Designing a nanobody against a Vibrio photo-lyase

The target is deoxyribodipyrimidine photo-lyase from Vibrio, possibly a single domain of it: MKLVWLRRDLRAVDNAALNEALISGEPVCALFVATPQQWQQHDLAPIQADLIYRRLFALQEELSALNVPLLYREVATFADSVDAVQQVAVASGAKQVLANRDYELNEQKRDALAAERLQQHGIDWHSFDDKCVMAPGSV

The starting nanobody, numbered sequentially along its chain, is: QVQLQESGGGLVQAGGSLRLSCAASGSTISGYAMGWYRQAPGKQRELVAVIRLDKTNYADSVKGRFTISRDNAKNTVYLQMDSLRPEDTAVYYCNAEKLFRPDLQYWGQGTQVTVSS

In silico complex, binder last:
């Protein structure tokens, strides 16, 4: 079983991590972890939060067409996101967690923590470069 | 978790109007299906109206008279009650059901609406 952790990449088309997960024909689940406190700390407007949930409902239908269930968790902080991903990965029997790379510093630290924690449970972490244009030297 | 606080109840004459408010805290209402329920003395609690994102549903007894709405900026859900009847007399409760987690529901304390003839 493969778990795809969706962050800003809430789409079923041109999704590198999702495409990679689907290649083997093994069962695939997708996970979104909402962080409403973090959204408020970054001044995310209430209408932007509403757009996320609308995207999630549309995405659930798109993923259902691929036989990929969309799982949802809600937590307060980045560190709690890692706990949620670990708990879902272990409970679902996932052998791999796949995600598209985030290039911002805090997200890179979160992903490094996730990789470390998952590896302690024998779960492989795989990340992919999405076709996102980034400033040179942001890595 | 979300905490809910209703307001706007009171005494009104038949044919009158009231607007109930449900202020939410602890999380954005965007993550919830928001609803109003009511319970008259000696009766079971019944659904009045629910709003899930841009979709609304109403009990047959209130269609055309009641309107549920939300204001995401104020994190608040409203129930506009027009053409009130004595049979609308009840305690009105706000409910929040977590999207994608229907096993997680939260309730307000209720607000009394009394419609006199």
């Amino acid at each position: 079983m493969k778990l795809v952790w969706l962050r800003r990449d809430l789409r079923a088309v041109d999704n590198a991590a999702l495409n990679e997960a689907l290649i083997s024909g093994e069962p695939v689940c997708a996970l979104f972890v909402a962080t409403p406190q973090q959204w408020q700390q970054h001044d995310l407007a209430p209408i932007q939060a509403d757009l996320i949930y609308r995207r999630l409902f549309a995405l659930q239908e798109e993923l259902s067409a691929l036989n990929v269930p969309l799982l949802y968790r809600e937590v307060a902080t980045f560190a709690d996101s890692v706990d949620a991903v670990q708990q879902v990965a272990v409970a679902s029997g996932a052998k791999q967690v796949l995600a598209n790379r985030d290039y911002e510093l805090n997200e890179q630290k979160r992903d490094a923590l996730a990789a470390e924690r998952l590896q302690q449970h024998g779960i492989d972490w795989h990340s992919f470069d999405d076709k996102c244009v980034m400033a040179p030297g942001s890595v | 978790q979300v905490q809910l606080q209703e307001s706007g109840g009171g005494l009104v004459q038949a044919g009158g109007s009231l607007r109930l408010s449900c202020a939410a805290s602890g999380s954005t209402i965007s993550g919830y299906a928001m609803g109003w329920y009511r319970q008259a003395p000696g009766k079971q609690r019944e659904l009045v109206a629910v709003i899930r994102l841009d979709k609304t549903n109403y009990a047959d007894s209130v269609k055309g008279r009641f309107t549920i709405s939300r204001d995401n900026a104020k994190n608040t859900v409203y129930l506009q009650m027009d053409s009130l009847r004595p049979e609308d007399t009840a305690v009105y409760y706000c409910n929040a059901e977590k999207l994608f987690r229907p096993d997680l529901q939260y309730w307000g304390q209720g607000t009394q609406v009394t419609v006199s003839s």

All structures and binding outcomes here are computed predictions, and none has been measured.

We begin with alanine in place of the nanobody's Ser27, in CDR1, and arginine in place of Leu99, in CDR3. Predicted binding is weaker. Ser27 grazed the target's Glu74 and Leu99 lay against its Tyr53, but the variant has no reliable pose, so we cannot see what replaces those contacts.

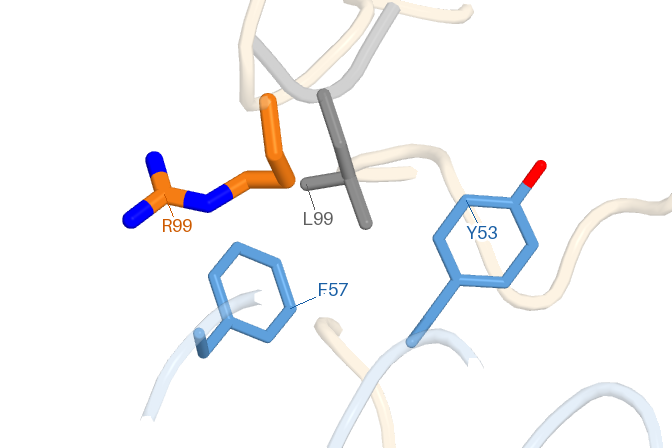
Arginine (orange) in place of Leu99 (gray), with the target's Tyr53 and Phe57 (blue). Throughout, dashed lines are the polar contacts of just the one model drawn; the description keeps to bonds found in a majority of the models.

Now take proline in place of Asp54, in CDR2, and serine in place of Phe100, in CDR3. The predicted effect is negative, and the pose uncertain. Asp54 formed a salt bridge with the target's Arg54, while Phe100 covered its Leu56, Phe57, Gln60 and Tyr72. Losing either the charge pair or that largely hydrophobic contact could be responsible.

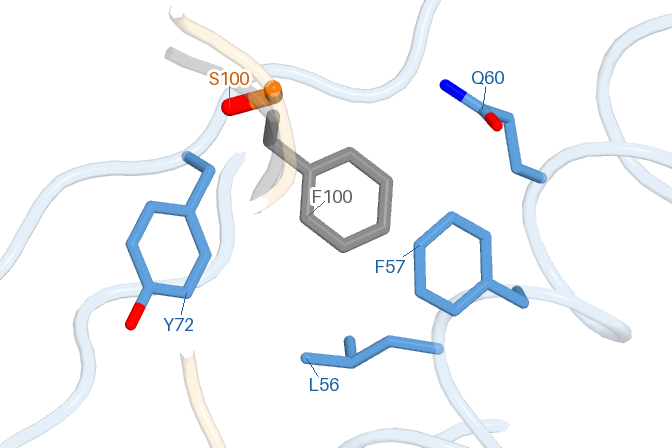
Serine in place of Phe100, overlaid on the earlier pose near the target's Leu56, Phe57, Gln60 and Tyr72.

With histidine in place of Lys98 and arginine in place of Leu99, the nanobody is predicted to bind much more tightly. Lysine's salt bridge to the target's Glu74 gives way to hydrogen bonds from histidine to Glu74 and Tyr72, and packing against Tyr72 persists. Arg99 rests on the target's Phe57 rather than Tyr53. Arg99 also appeared in our first variant, so its value may depend on the accompanying swap. This becomes the working design.

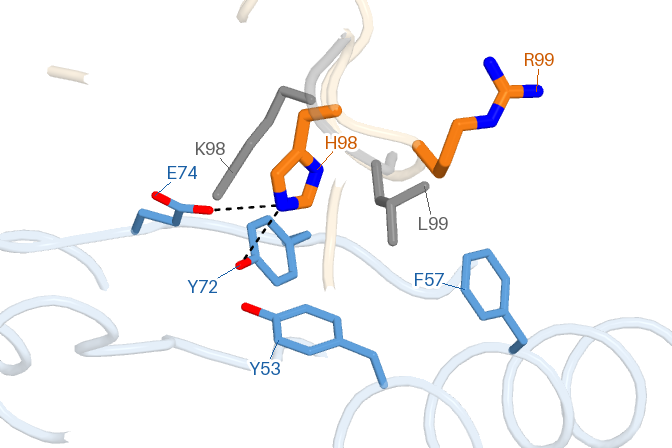
Histidine at 98 and arginine at 99, with the target's Tyr53, Phe57, Tyr72 and Glu74.

Back in CDR1, we try histidine in place of Ser30 and arginine in place of Gly31. Predicted binding is far weaker, with no dependable pose. Ser30 fitted against the target's Ala49, Asp50 and Tyr53 and hydrogen-bonded to Asp50, while Gly31 only brushed Tyr53. Larger side chains may crowd this spot.

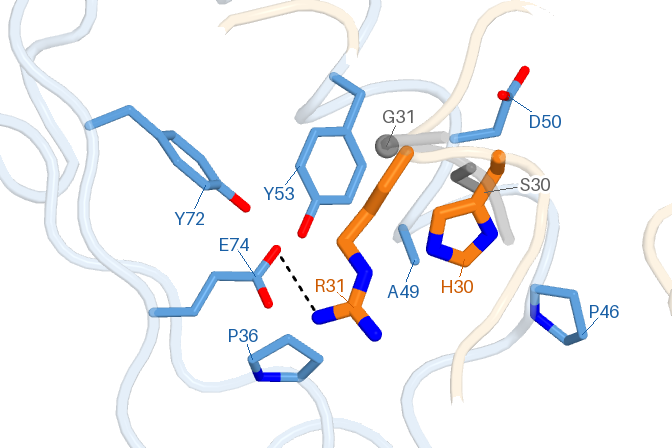
Histidine at 30 and arginine at 31, with target residues including Ala49, Asp50 and Tyr53.

The next variant has isoleucine in place of Ser27 and leucine in place of Phe100. The predicted effect is positive. Position 27 trades a hydrogen bond to the target's Glu74 for one to its Gln40, involving backbone. Leu100 keeps the contacts with the target's Leu56, Phe57, Gln60 and Tyr72, so an aromatic ring seems unnecessary there. His98 loses its bond to Glu74, which the nanobody's Tyr32 now engages. We cannot divide the credit, and both swaps join the working design.

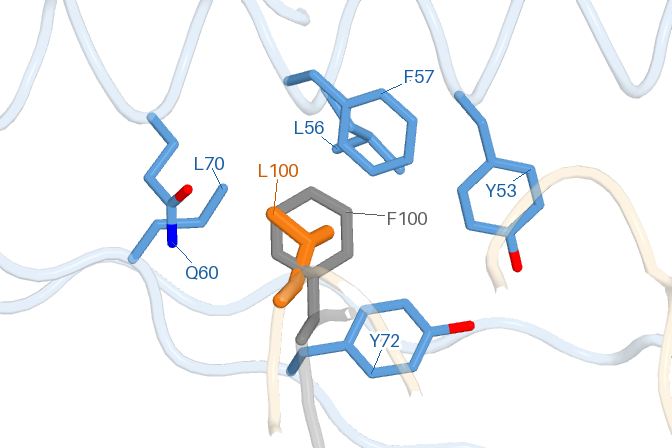
Leucine in place of Phe100, with target residues including Leu56, Phe57, Gln60 and Tyr72.

Consider leucine in place of Ser30 and arginine in place of Leu100. This variant is predicted to bind much more weakly and finds no convincing pose. Leucine cannot supply serine's side-chain hydrogen bond to the target's Asp50, and arginine brings charge to the hydrophobic patch around its Leu56 and Phe57. Either could be costly.

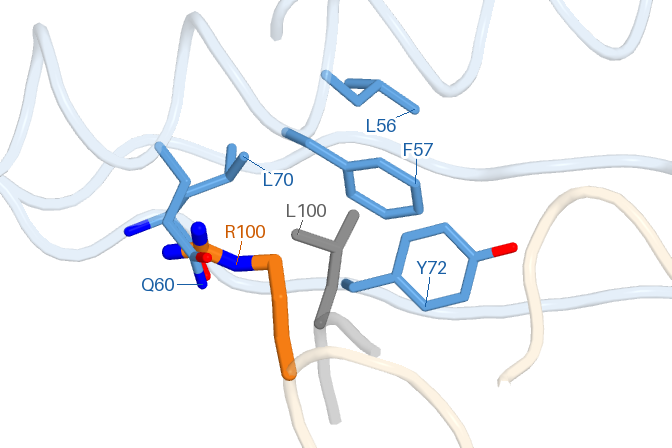
Arginine in place of Leu100, overlaid on the earlier pose near the target's Leu56, Phe57 and Tyr72.

Then come isoleucine in place of Gly26 and tyrosine in place of Thr28, both in CDR1. Predicted binding is stronger. Threonine only skimmed the surface, whereas tyrosine nestles against the target's Pro36, Trp39, Gln40, Leu44, Pro46 and Ala49 and hydrogen-bonds to the backbone of Gln40 and Leu44. The nanobody's Ile27 also settles against the target's Pro36, Gln37 and Gln40. Ile26 makes no lasting contact, so tyrosine is the likelier contributor, though it is not tested alone. We carry both forward.

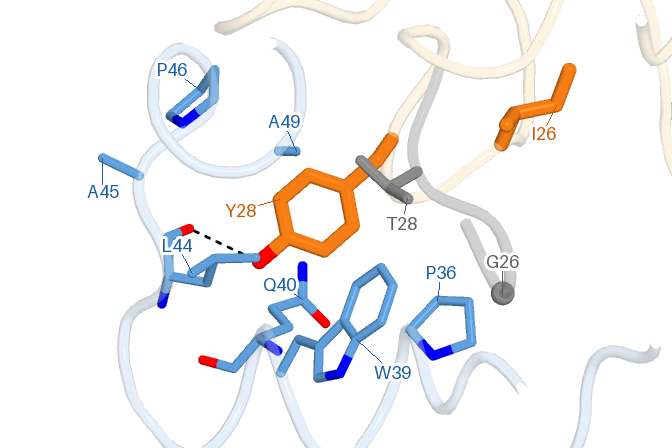
Tyrosine at 28 and isoleucine at 26, with target residues including Pro36, Trp39, Gln40 and Leu44.

What about arginine in place of Gly31, with tryptophan in place of Arg52 in CDR2? The predicted effect is negative. Arg31 gains a salt bridge to the target's Glu74, and Trp52 lies on its Phe57 as arginine did. However, the nanobody's Ser30 loses the target's Tyr53, and His98 loses its hydrogen bond to Tyr72. The new charge pair may come at the expense of the surrounding fit.

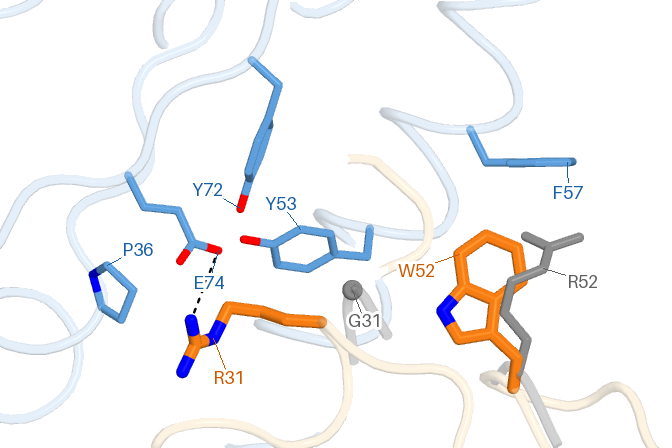
Arginine at 31 and tryptophan at 52, with target residues including Tyr53, Phe57 and Glu74.

With phenylalanine in place of Leu100 and serine in place of Arg101, predicted binding is much weaker. Phenylalanine covers most of the same patch but misses the target's Tyr53, which leucine reaches in the working design. Arg101 lay along the target's Tyr72 and Arg73, whereas serine hardly reaches Tyr72. That packing may matter more than repulsion between the arginines, although the nanobody's Ile27 also loses its packing.

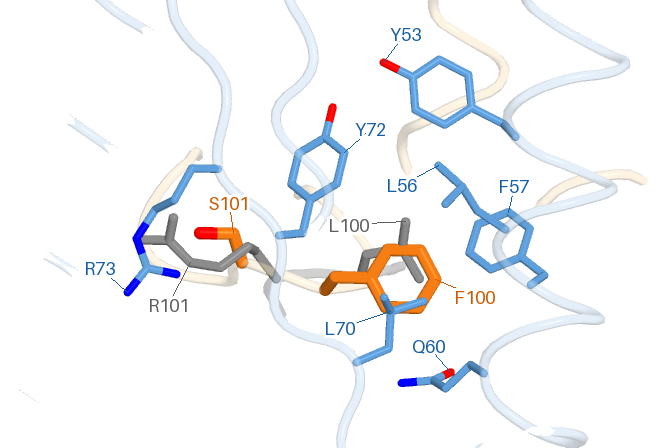
Phenylalanine at 100 and serine at 101, with target residues including Tyr53, Tyr72 and Arg73.

Another variant combines arginine in place of His98 with phenylalanine in place of Leu100. The predicted effect is strongly negative. Arg98 looks well connected, with hydrogen bonds to the target's Tyr53 and Tyr72 and a salt bridge to its Glu74. Yet position 100 loses Tyr53, and the nanobody's Arg52 and Arg101 leave the target's Phe57 and Tyr72, respectively. The added polar contacts apparently do not compensate.

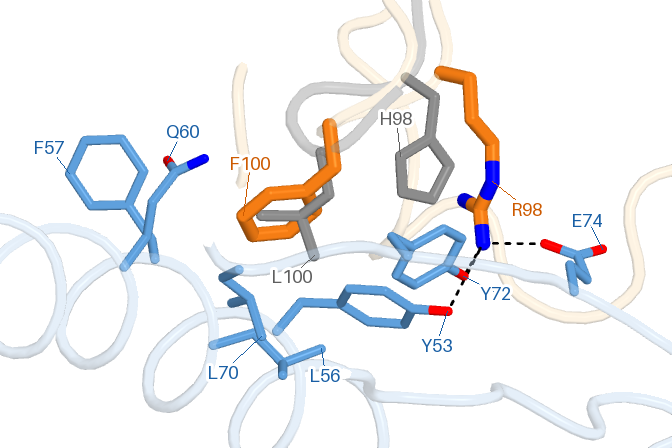
Arginine at 98 and phenylalanine at 100, with target residues including Tyr53, Tyr72 and Glu74.

Next we put serine in place of Tyr28 and tryptophan in place of Arg52. The nanobody is predicted to bind far more weakly. Trp52 keeps the contact with the target's Phe57, but serine only grazes the site around its Pro36 and Trp39 and makes none of tyrosine's hydrogen bonds. Neighboring Ile27 loses its packing too, suggesting that tyrosine helps seat the loop.

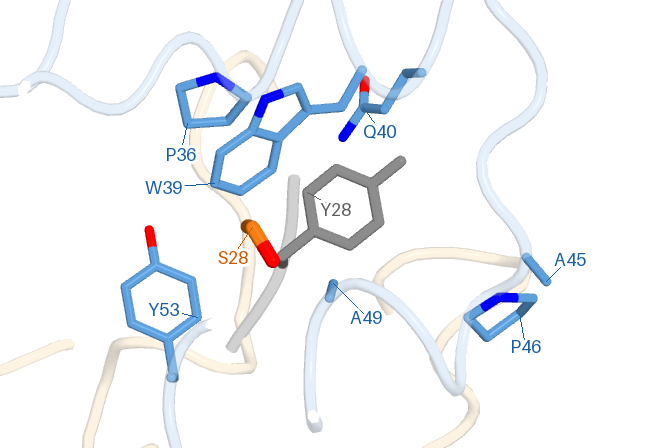
Serine in place of Tyr28, with target residues including Pro36, Trp39 and Ala49.

Lysine in place of His98 and phenylalanine in place of Leu100 restore two starting residues. Predicted binding is weaker. Lysine regains the salt bridge to the target's Glu74 but lacks histidine's hydrogen bond to its Tyr72. Phenylalanine again misses the target's Tyr53, and the nanobody's Arg52 and Arg101 again lose packing. Histidine and leucine seem to be the better-fitting pair.

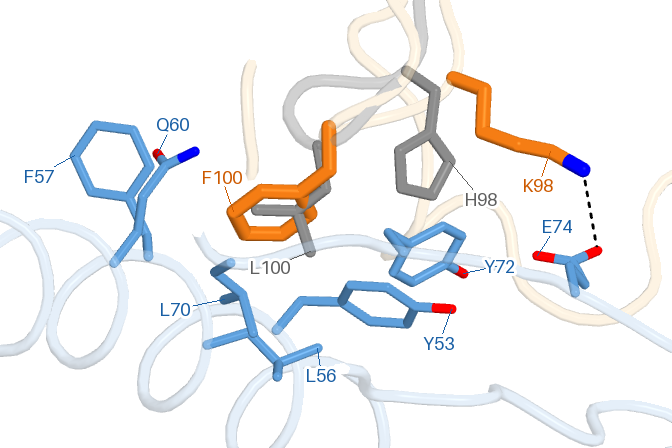
Lysine at 98 and phenylalanine at 100, with target residues including Tyr53, Tyr72 and Glu74.

Now try threonine in place of Tyr28 and leucine in place of Arg101. The predicted effect is large and negative, and no trustworthy pose emerges. Threonine is probably too short to span the target's Trp39, Leu44 and Pro46, and leucine may not reproduce arginine's reach along its Tyr72 and Arg73.

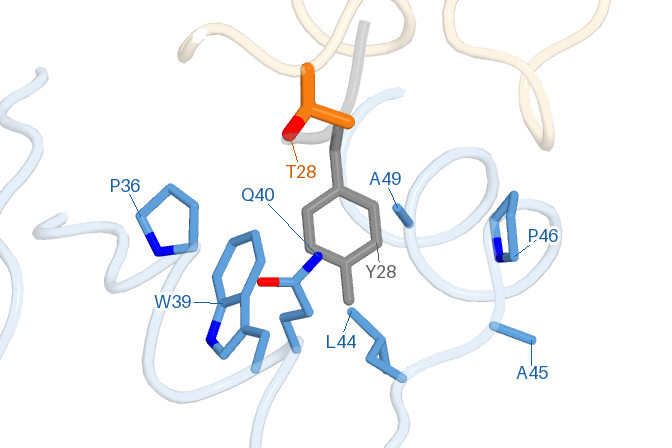
Threonine in place of Tyr28, overlaid on the earlier pose near the target's Trp39, Leu44 and Pro46.

With aspartate in place of Ser30 and glutamine in place of Arg99, predicted binding is far weaker. Glutamine still lies against the target's Phe57. Aspartate, though, loses serine's hydrogen bonds to the target's Asp50 and sets one negative charge beside another, which is the likelier problem.

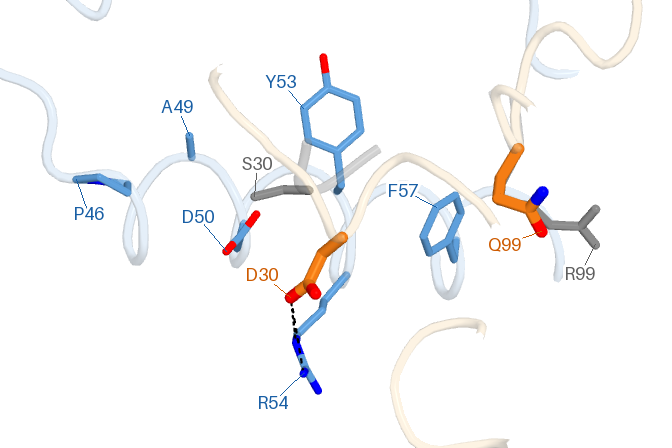
Aspartate at 30 and glutamine at 99, with target residues including Asp50 and Phe57.

We turn to leucine in place of His98 and tyrosine in place of Leu100. This variant is predicted to bind much more weakly, and it docks differently. Leu98 leaves the target's Tyr72 for its Tyr53 and Arg54, while Tyr100 meets the target's Asp50 instead of the hydrophobic patch. This suggests that the original pair helps position CDR3.

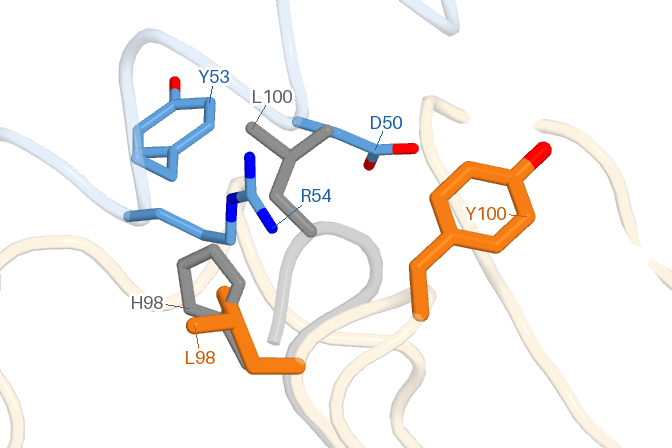
Leucine at 98 and tyrosine at 100, with the old binder overlaid on the new pose near the target's Asp50, Tyr53 and Arg54.

For arginine in place of Tyr32, in CDR1, and tyrosine in place of Arg52, the predicted effect is strongly negative. Tyr32 had no persistent contact, and arginine adds a salt bridge to the target's Glu74. But Tyr52 scarcely meets the target's Phe57, and the nanobody's Ile27 loses its packing. Once more, the charge pair seems not to offset a looser fit.

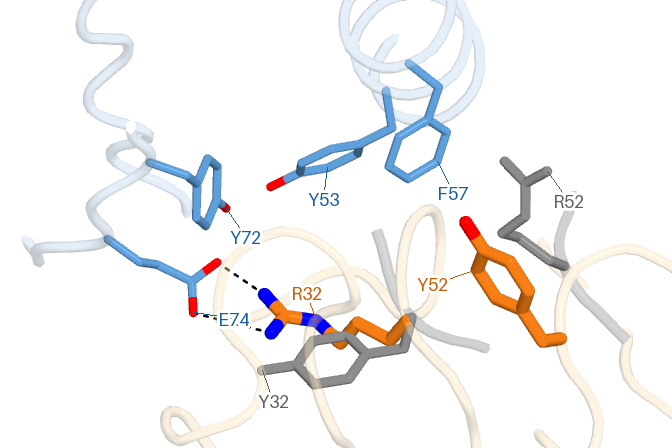
Arginine at 32 and tyrosine at 52, with the target's Tyr53, Phe57, Tyr72 and Glu74.

Take isoleucine in place of Tyr28 and arginine in place of His98. Predicted binding is much weaker. Isoleucine retains the target's Pro36, Trp39 and Gln40 but misses Leu44, Pro46 and Ala49, and has no hydroxyl to offer the backbone. Arg98 touches the target's Tyr72 without histidine's hydrogen bond. Both positions appear to need more than simple packing.

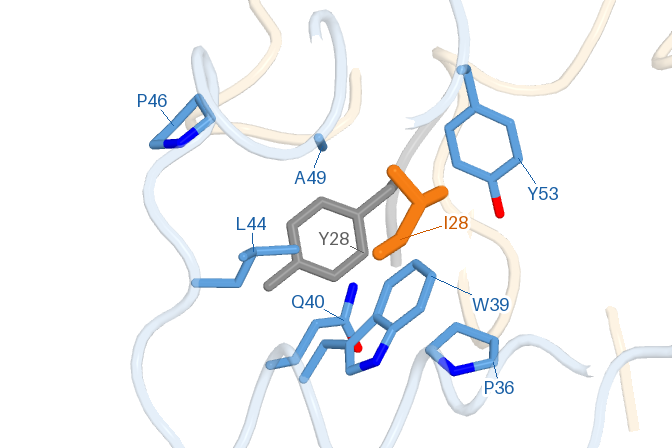
Isoleucine in place of Tyr28, with target residues including Pro36, Trp39, Gln40 and Leu44.

With lysine in place of Leu53, in CDR2, and tryptophan in place of His98, the nanobody is predicted to bind far more weakly. Its pose is unresolved. Leu53 sat against the target's Asp50, Arg54 and Phe57, so lysine might be repelled by Arg54, while tryptophan might be too bulky beside the target's Tyr72.

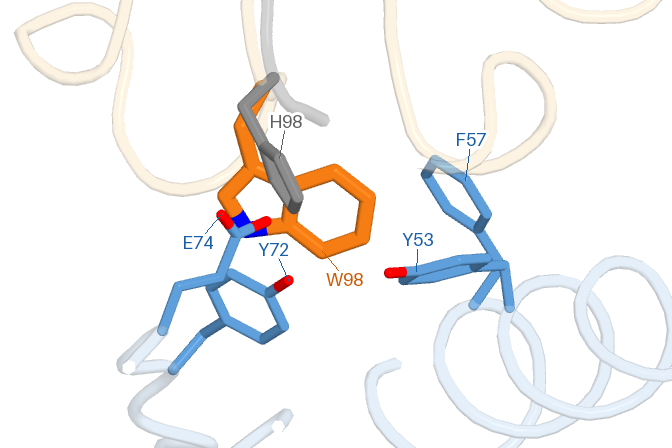
Tryptophan in place of His98, with the target's Tyr53, Phe57, Tyr72 and Glu74.

The best design overall is the working design with Ile26, Ile27, Tyr28, His98, Arg99 and Leu100, predicted to bind much more tightly than the starting nanobody: QVQLQESGGGLVQAGGSLRLSCAASIIYISGYAMGWYRQAPGKQRELVAVIRLDKTNYADSVKGRFTISRDNAKNTVYLQMDSLRPEDTAVYYCNAEHRLRPDLQYWGQGTQVTVSS

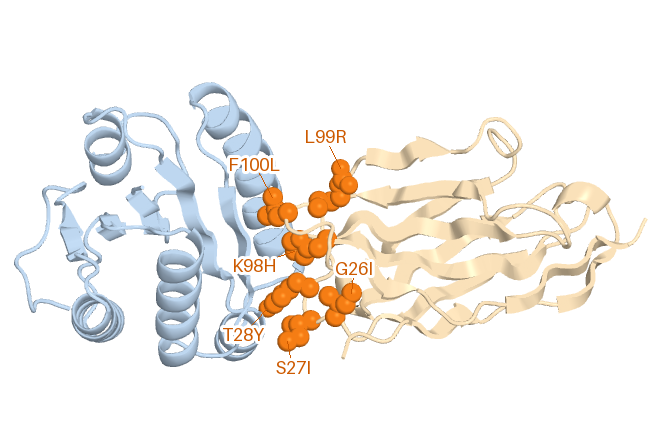
The final complex, with the target pale blue, the nanobody pale orange and the changed side chains as orange spheres.

So what does this target want? Since the swaps came in pairs, preferences at single positions remain inferences. In CDR1, the predictions favor tyrosine at 28, filling the site by the target's Trp39 and bonding to its backbone, with isoleucine packing alongside at 27. They favor a small hydrogen-bonding serine at 30, facing the target's Asp50, which the nanobody's framework residues Arg70 and Asn72 also engage.

In CDR2, they favor keeping Arg52 and Leu53 against the target's Phe57, and Asp54 paired with its Arg54. In CDR3, they favor histidine at 98 bonding to the target's Tyr72, leucine at 100 on the patch around its Leu56 and Phe57, and long arginine side chains at 99 and 101, lying along the target's aromatic residues.

The predictions argue against smaller residues at 28, bulk or negative charge at 30, and polar or charged residues at 100. They also argue against pursuing a salt bridge to the target's Glu74 at the cost of packing elsewhere.